Researcher: What surface does this nanobody cover on its target, the surface-adhesin protein E-like domain-containing protein from Gallionella?

The target sequence is: MQAARESSVAMFKYLLVLLLVCTNASAAWQHVGGDKDESAYVDSVVHRDRDRVKMWALFDLKAAHAFGDMAYLSMKIQREYHCRDKKSRIVAMQAYAKNMGEGELIYSNNAREKWQAVQSDSVEEMLWNMACKSSS

The starting nanobody is: QVQLQESGGGSVQAGGSLRLSCVASGSISSLIFTDWYRQAPGKQRELVAGIFGEGPINYGDFVKGRFTISRDNAKNTVYLQMDSLKPEDTAVYYCAALFLSKKLTLYDYWGHGTQVTVSS

Predicted complex (target, then binder):
Amino acid sequence: MQAARESSVAMFKYLLVLLLVCTNASAAWQHVGGDKDESAYVDSVVHRDRDRVKMWALFDLKAAHAFGDMAYLSMKIQREYHCRDKKSRIVAMQAYAKNMGEGELIYSNNAREKWQAVQSDSVEEMLWNMACKSSS
Amino acid sequence: QVQLQESGGGSVQAGGSLRLSCVASGSISSLIFTDWYRQAPGKQRELVAGIFGEGPINYGDFVKGRFTISRDNAKNTVYLQMDSLKPEDTAVYYCAALFLSKKLTLYDYWGHGTQVTVSS
Repeated sequence: MQAARESSVAMFKYLLVLLLVCTNASAAWQHVGGDKDESAYVDSVVHRDRDRVKMWALFDLKAAHAFGDMAYLSMKIQREYHCRDKKSRIVAMQAYAKNMGEGELIYSNNAREKWQAVQSDSVEEMLWNMACKSSS
Repeated sequence: QVQLQESGGGSVQAGGSLRLSCVASGSISSLIFTDWYRQAPGKQRELVAGIFGEGPINYGDFVKGRFTISRDNAKNTVYLQMDSLKPEDTAVYYCAALFLSKKLTLYDYWGHGTQVTVSS
């Protein structure tokens, strides 16, 4: 699963770009959910472009999860939101060997979903509200 | 609770076709992956096909255009159409899903598997 979901050439190119940008990066994780076995956070610093917002969510686990060939203690998922049209899509996912997005990057996928309508009373609506209804 | 149920397995002659179904029940409004895996006796489990969110589809290299994954969101069902079957495709086929709960927790579920047997 890991190899089938990752392009090593694309990751190498992005690593070079990330080295140039990492001097500014600082996540401010805000706890927003979970249970006794895991915690969910969103990055309070979102990336805005007019009606579109990108927001990272981090899922942090007390015990490693296995899904296919992935074994990870944390996962970051970036969604893009179309705030006016109430749509969302996943645009990046990263799984990490250690908690809180640290350690070895086990899996990375930058393939973008198609846009989907955000359904009422859904997890996507909860996240859309957090991303879109913050003061602009 | 989310449950996954596979169906559509069985025996078929080489060159034949089967359509597997994976029906999800429960609250799965935030599905991240839906995948089909297979495992033959004495071999490691391998990805057959997967859908990432509502977008990209991936296939294992051995598929070579013979299988097609699809989803019917109205029925909470993921299908694997398997054509031009070969004896090497004999395995137990598993449906798996990773989703995000309303408590913002990650859950993975695996079906019980369905046997596919392809004879010469």

Modeller: It covers a largely hydrophobic face of strands, bordered by a helix and charged loops. The target's Phe59, Phe67, Met75 and Leu127 meet the binder's CDR3, while Ile77, Ile90 and Met93 meet CDR1 and CDR2. Numbering runs sequentially along each chain, without an antibody scheme. All structures and binding effects here are predicted; none are measured.

Researcher: What happens with Gly50 to Asn in CDR2 and Leu100 to Arg in CDR3?

Modeller: The design underperforms badly in silico and has no reliable binding pose. Gly50 has no lasting target contact, but Leu100 rests against the target's Phe59 and Val123. A charge may suit that greasy spot poorly, though either change could be responsible.

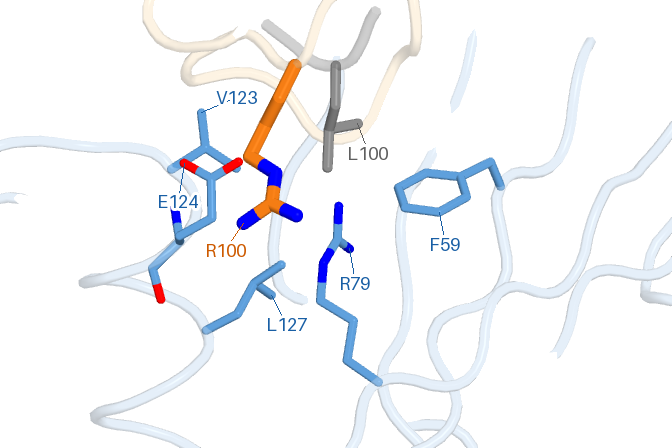
Leu100 to Arg, overlaid on the earlier pose near target Phe59 and Val123, with the old side chain gray, the new one orange and target residues blue. The close-ups each come from a single predicted structure, whose polar contacts are dashed; the text counts only contacts that most of the models share.

Researcher: And Phe99 to Val in CDR3?

Modeller: This is predicted to bind more tightly, and becomes the parent sequence. Neither side chain holds a target contact, although binder Ile32 now reaches target Ile90. Any benefit is probably indirect, perhaps through loop shape.

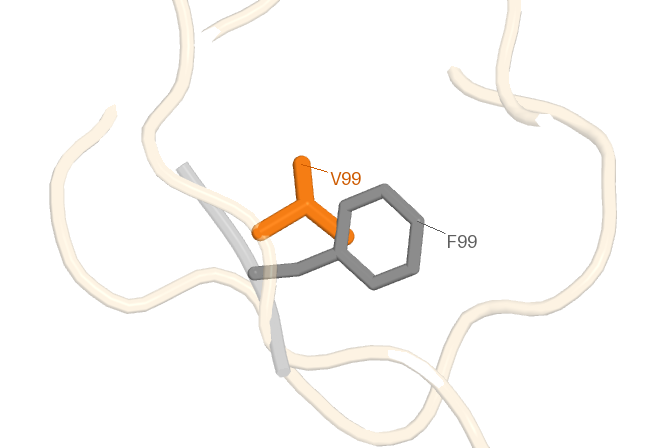
Phe99 to Val, with no target residue close enough to draw.

Researcher: What about Ala97 to Asn, also in CDR3?

Modeller: Predicted binding is much weaker. Ala97 grazes the target's Phe67; Asn does not, and neighbouring Ala96 loses that ring too. A larger, polar side chain may distort the base of the loop.

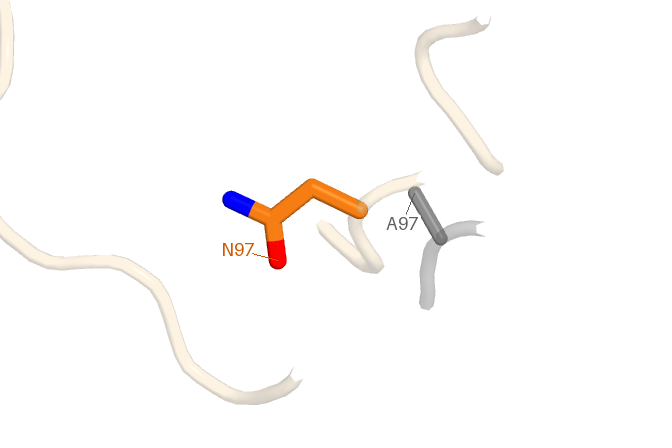
Ala97 to Asn, with no target residue near enough to show.

Researcher: Suppose the binder's Asp35 goes to Ile in CDR1, and Asn58 to Leu in CDR2?

Modeller: The pair underperforms the parent sequence in silico. Ile35 leans on target Phe67, which Asp only brushes, while position 58 stays uninvolved and binder Ile32 loses target Ile90. The contacts do not clearly explain the result.

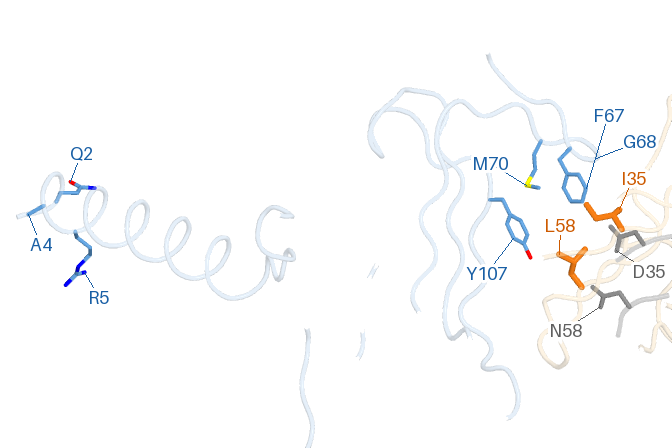
Asp35 to Ile and Asn58 to Leu, with target residues including Phe67, Gly68 and Met70.

Researcher: How do Ser30 to Arg and Ile32 to Tyr fare in CDR1?

Modeller: Together they are predicted to bind more weakly. Arg30 trades serine's hydrogen bond with target Glu124 for a salt bridge to Glu113 and a hydrogen bond to Gln116, but approaches the positive Arg79. Tyr32 keeps isoleucine's contacts with target Ile77 and Ile90 and hydrogen-bonds to Arg79. Repulsion or crowding could outweigh the new bonds.

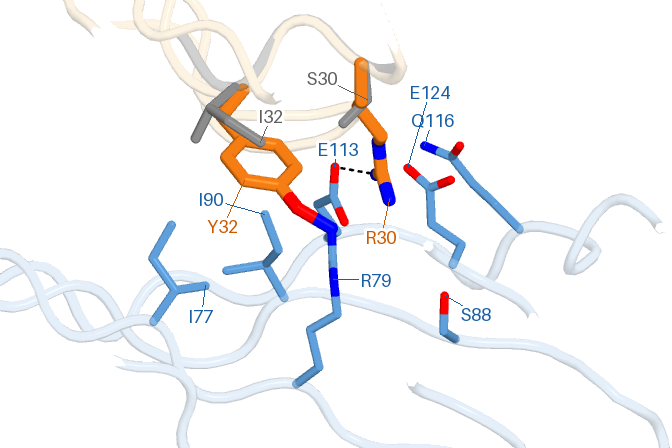
Ser30 to Arg and Ile32 to Tyr, near target Ile77, Arg79, Ile90, Glu113 and Glu124.

Researcher: What of Ser30 to Leu with Thr105 to His in CDR3?

Modeller: That design falls far below the parent sequence in silico, and its pose shifts. Leu30 touches target Ile90 but cannot hydrogen-bond to Glu124. Thr105 nestles against the target's Gly34, Asp35 and Glu38; His bonds to Asp35 and keeps Glu38, but leaves Gly34. Binder Lys103 also loses its backbone bond to Gly34, suggesting that CDR3 is unseated, though by which change is unclear.

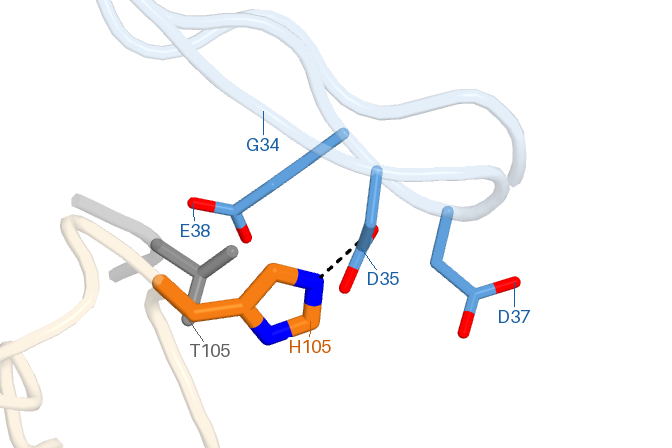
Thr105 to His beside target Gly34, Asp35, Asp37 and Glu38.

Researcher: And Ile32 to Gly with Leu98 to Tyr in CDR3?

Modeller: Much weaker binding is predicted, with no dependable pose. In the parent sequence, Ile32 covers target Ile77 and Ile90, and Leu98 covers Met75 and Met93. Emptying one hydrophobic site while enlarging its neighbour plausibly spoils the fit.

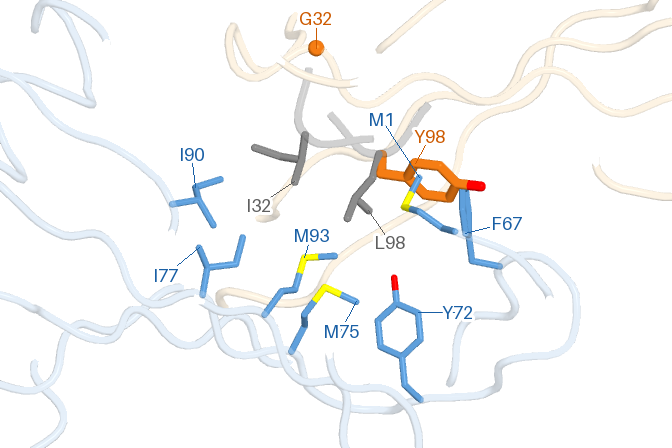
Ile32 to Gly and Leu98 to Tyr, overlaid on the earlier pose near target Met75, Ile77, Ile90 and Met93.

Researcher: What do Glu54 to Asp and Gly55 to Arg do in CDR2?

Modeller: They outperform the parent sequence in silico, and both carry forward. Glu54 bonds through its backbone to target Glu113 and touches Gln116. The shorter Asp lies against Glu113 and Lys114, hydrogen-bonding to the latter's backbone despite Glu113's like charge. Arg55 stretches along target Ala111, Arg112 and Glu113, where glycine makes only glancing contact, and framework Arg71 gains a salt bridge to Glu113. A closer hold on this loop seems to offset a few lost contacts, including binder Ile32 with target Ile90.

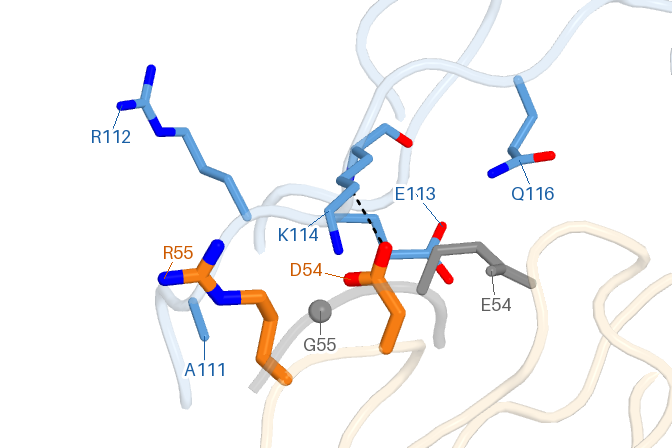
Glu54 to Asp and Gly55 to Arg along target Ala111, Arg112, Glu113 and Lys114.

Researcher: Then what about Asp54 to Gln?

Modeller: The prediction is weaker binding. Gln removes the like-charge pairing but retains only the contact with target Lys114, without the hydrogen bond, and binder Arg55 slips off Arg112 and Glu113. Aspartate's compact geometry apparently matters more than the repulsion.

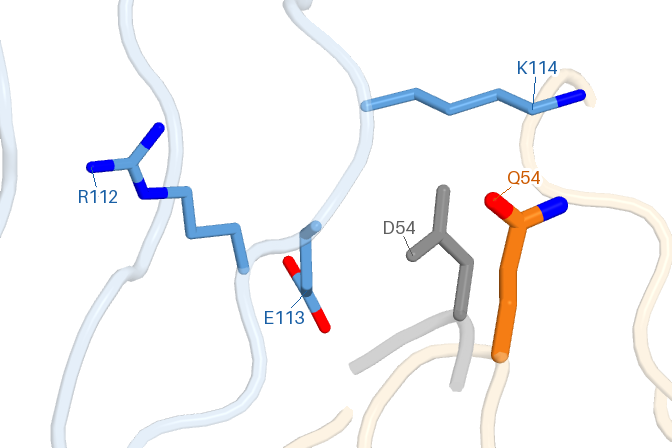
Asp54 to Gln beside target Arg112, Glu113 and Lys114.

Researcher: And Leu98 to Val?

Modeller: It underperforms by a wide margin in silico. Leucine here spans the target's Phe67 and Met75, whereas valine reaches only Phe67. Binder Arg55 also loses target Arg112 and Glu113, so the shorter side chain may unsettle more than its own site.

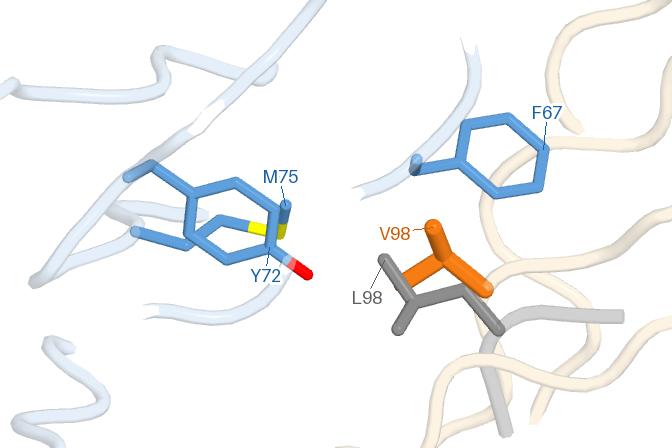
Leu98 to Val near target Phe67, Tyr72 and Met75.

Researcher: How about Arg55 to Val, with the binder's Tyr107 to Lys in CDR3?

Modeller: Tighter binding is predicted, making this the parent sequence. Val55 keeps only target Ala111 from arginine's contacts. Tyr107 hydrogen-bonds to target Asp35 and touches Glu38 and His65; Lys instead forms salt bridges with Asp35 and Glu38, while binder Asp108 gains a hydrogen bond to His65. A positive charge suits this acidic edge, although the two changes share the credit.

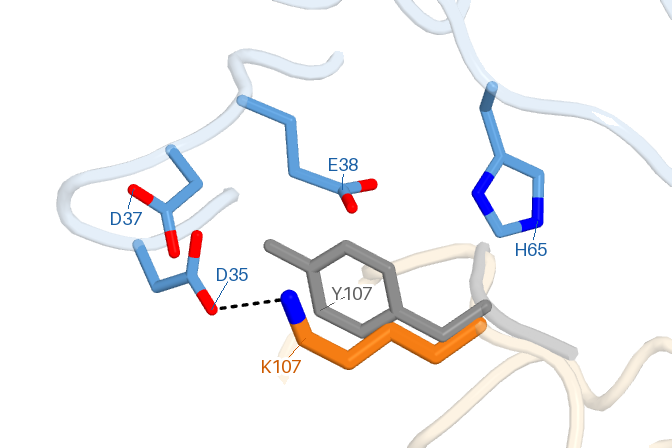
Tyr107 to Lys among target Asp35, Asp37, Glu38 and His65.

Researcher: What does Leu98 to Tyr do alone?

Modeller: It is predicted to bind more weakly. Tyr keeps target Phe67 and Met75 and adds a hydrogen bond to Tyr72. However, binder Asp108 no longer nestles against His65 and Phe67, and Lys107 swaps target Glu38 for Asp37. The ring probably displaces its neighbours, so leucine looks better sized than either Tyr or Val.

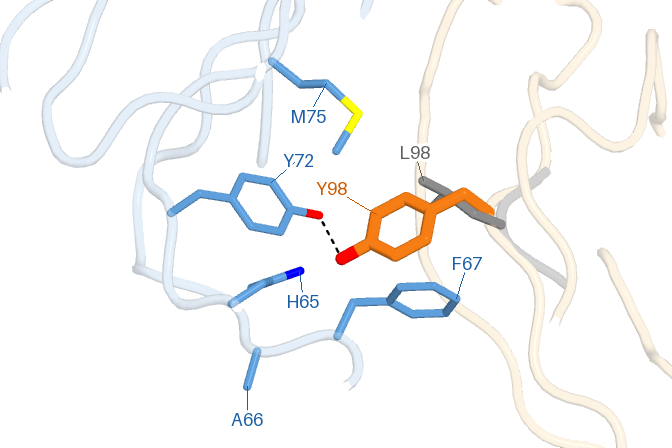
Leu98 to Tyr near target His65, Phe67, Tyr72 and Met75.

Researcher: And Leu106 to Tyr in CDR3?

Modeller: This underperforms the parent sequence in silico. Tyr preserves leucine's backbone bond to target Glu38 and its contacts with Phe59 and Met75, while adding Ile77 and a hydrogen bond to Arg79. The contacts leave the decline unexplained; bulk or a partly buried hydroxyl may carry a cost.

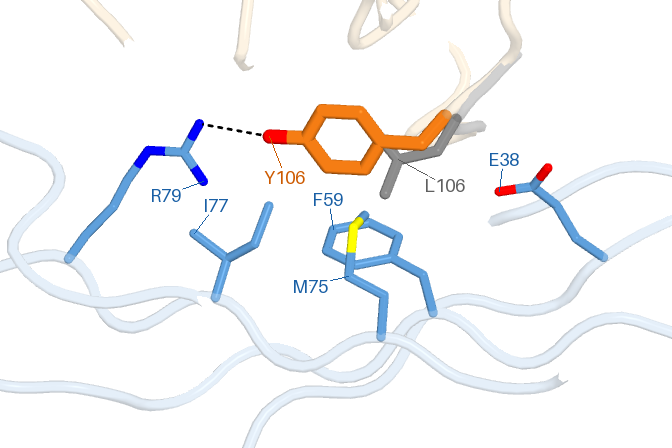
Leu106 to Tyr among target Glu38, Phe59, Met75, Ile77 and Arg79.

Researcher: What about Ile57 to Phe in CDR2, with Leu106 to Asn?

Modeller: Predicted binding weakens sharply. Phe57 settles against the target's Tyr107, which Ile only skims. Asn106 keeps target Glu38 and Phe59 but loses Met75, and binder Lys107 again swaps Glu38 for Asp37. A polar amide in a hydrophobic site is a likely cause, though Phe57 may contribute.

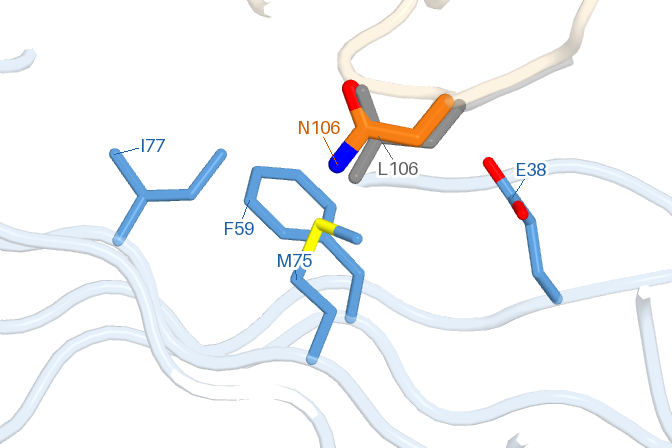
Leu106 to Asn near target Glu38, Phe59, Met75 and Ile77.

Researcher: And Lys103 to Ser in CDR3?

Modeller: It performs about the same in silico, so the parent sequence stays. Both residues bond backbone to backbone with target Gly34, which probably explains why the side chain matters little.

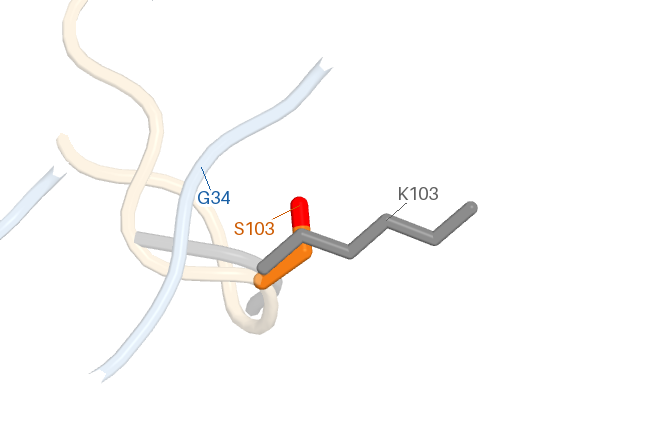
Lys103 to Ser beside target Gly34.

Researcher: What happens with Val55 to Leu?

Modeller: Weaker binding is predicted. Both touch target Ala111, but with Leu, binder Asp54 loses its Glu113 contact and its bond to the Lys114 backbone. Those survive beside the longer Arg, so shape seems a likelier cause than size alone.

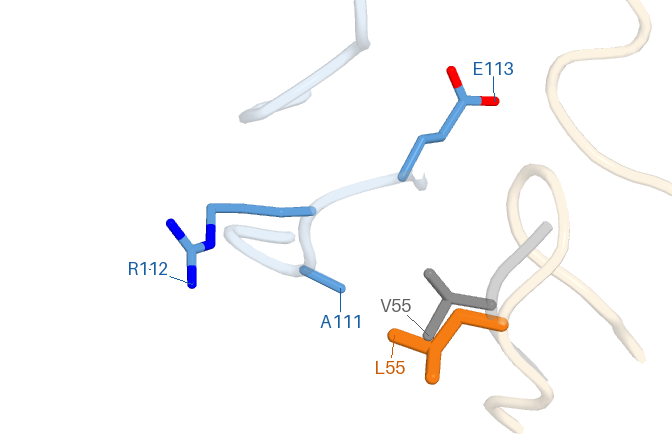
Val55 to Leu near target Ala111, Arg112 and Glu113.

Researcher: Which design comes out best overall?

Modeller: The one carrying Glu54 to Asp, Gly55 to Val, Phe99 to Val and Tyr107 to Lys. It is predicted to bind far more tightly than the start, with a confidently modelled interface.

Its sequence is: QVQLQESGGGSVQAGGSLRLSCVASGSISSLIFTDWYRQAPGKQRELVAGIFGDVPINYGDFVKGRFTISRDNAKNTVYLQMDSLKPEDTAVYYCAALVLSKKLTLKDYWGHGTQVTVSS

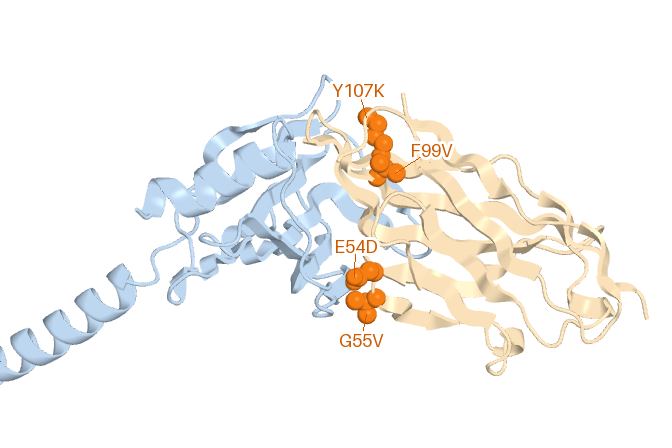
The final complex, with the target pale blue, the binder pale orange and side chains that differ from the start as orange spheres.

Researcher: So what does this target want from a binder?

Modeller: The predictions favor a closely fitted hydrophobic centre, with leucines at binder positions 98 and 106 against target Phe59, Phe67 and Met75. Binder Ile32, Phe33, Phe52, Leu100 and Leu104 extend that cover, though none is changed alone.

At the rim, the favored design keeps Ser30 for hydrogen bonding and Thr105 against the target's Gly34. It places Lys107 by the target's acidic Asp35 and Glu38, and compact Asp54 and Val55 against the loop from Ala111 to Lys114. Binder position 103 contributes through its backbone, while position 99 does better as Val than Phe.

The predictions argue against enlarging Ala97 to Asn, resizing the central leucines or putting polar groups in their place. Extra contacts alone are a poor guide, since several designs gain them and still underperform in silico.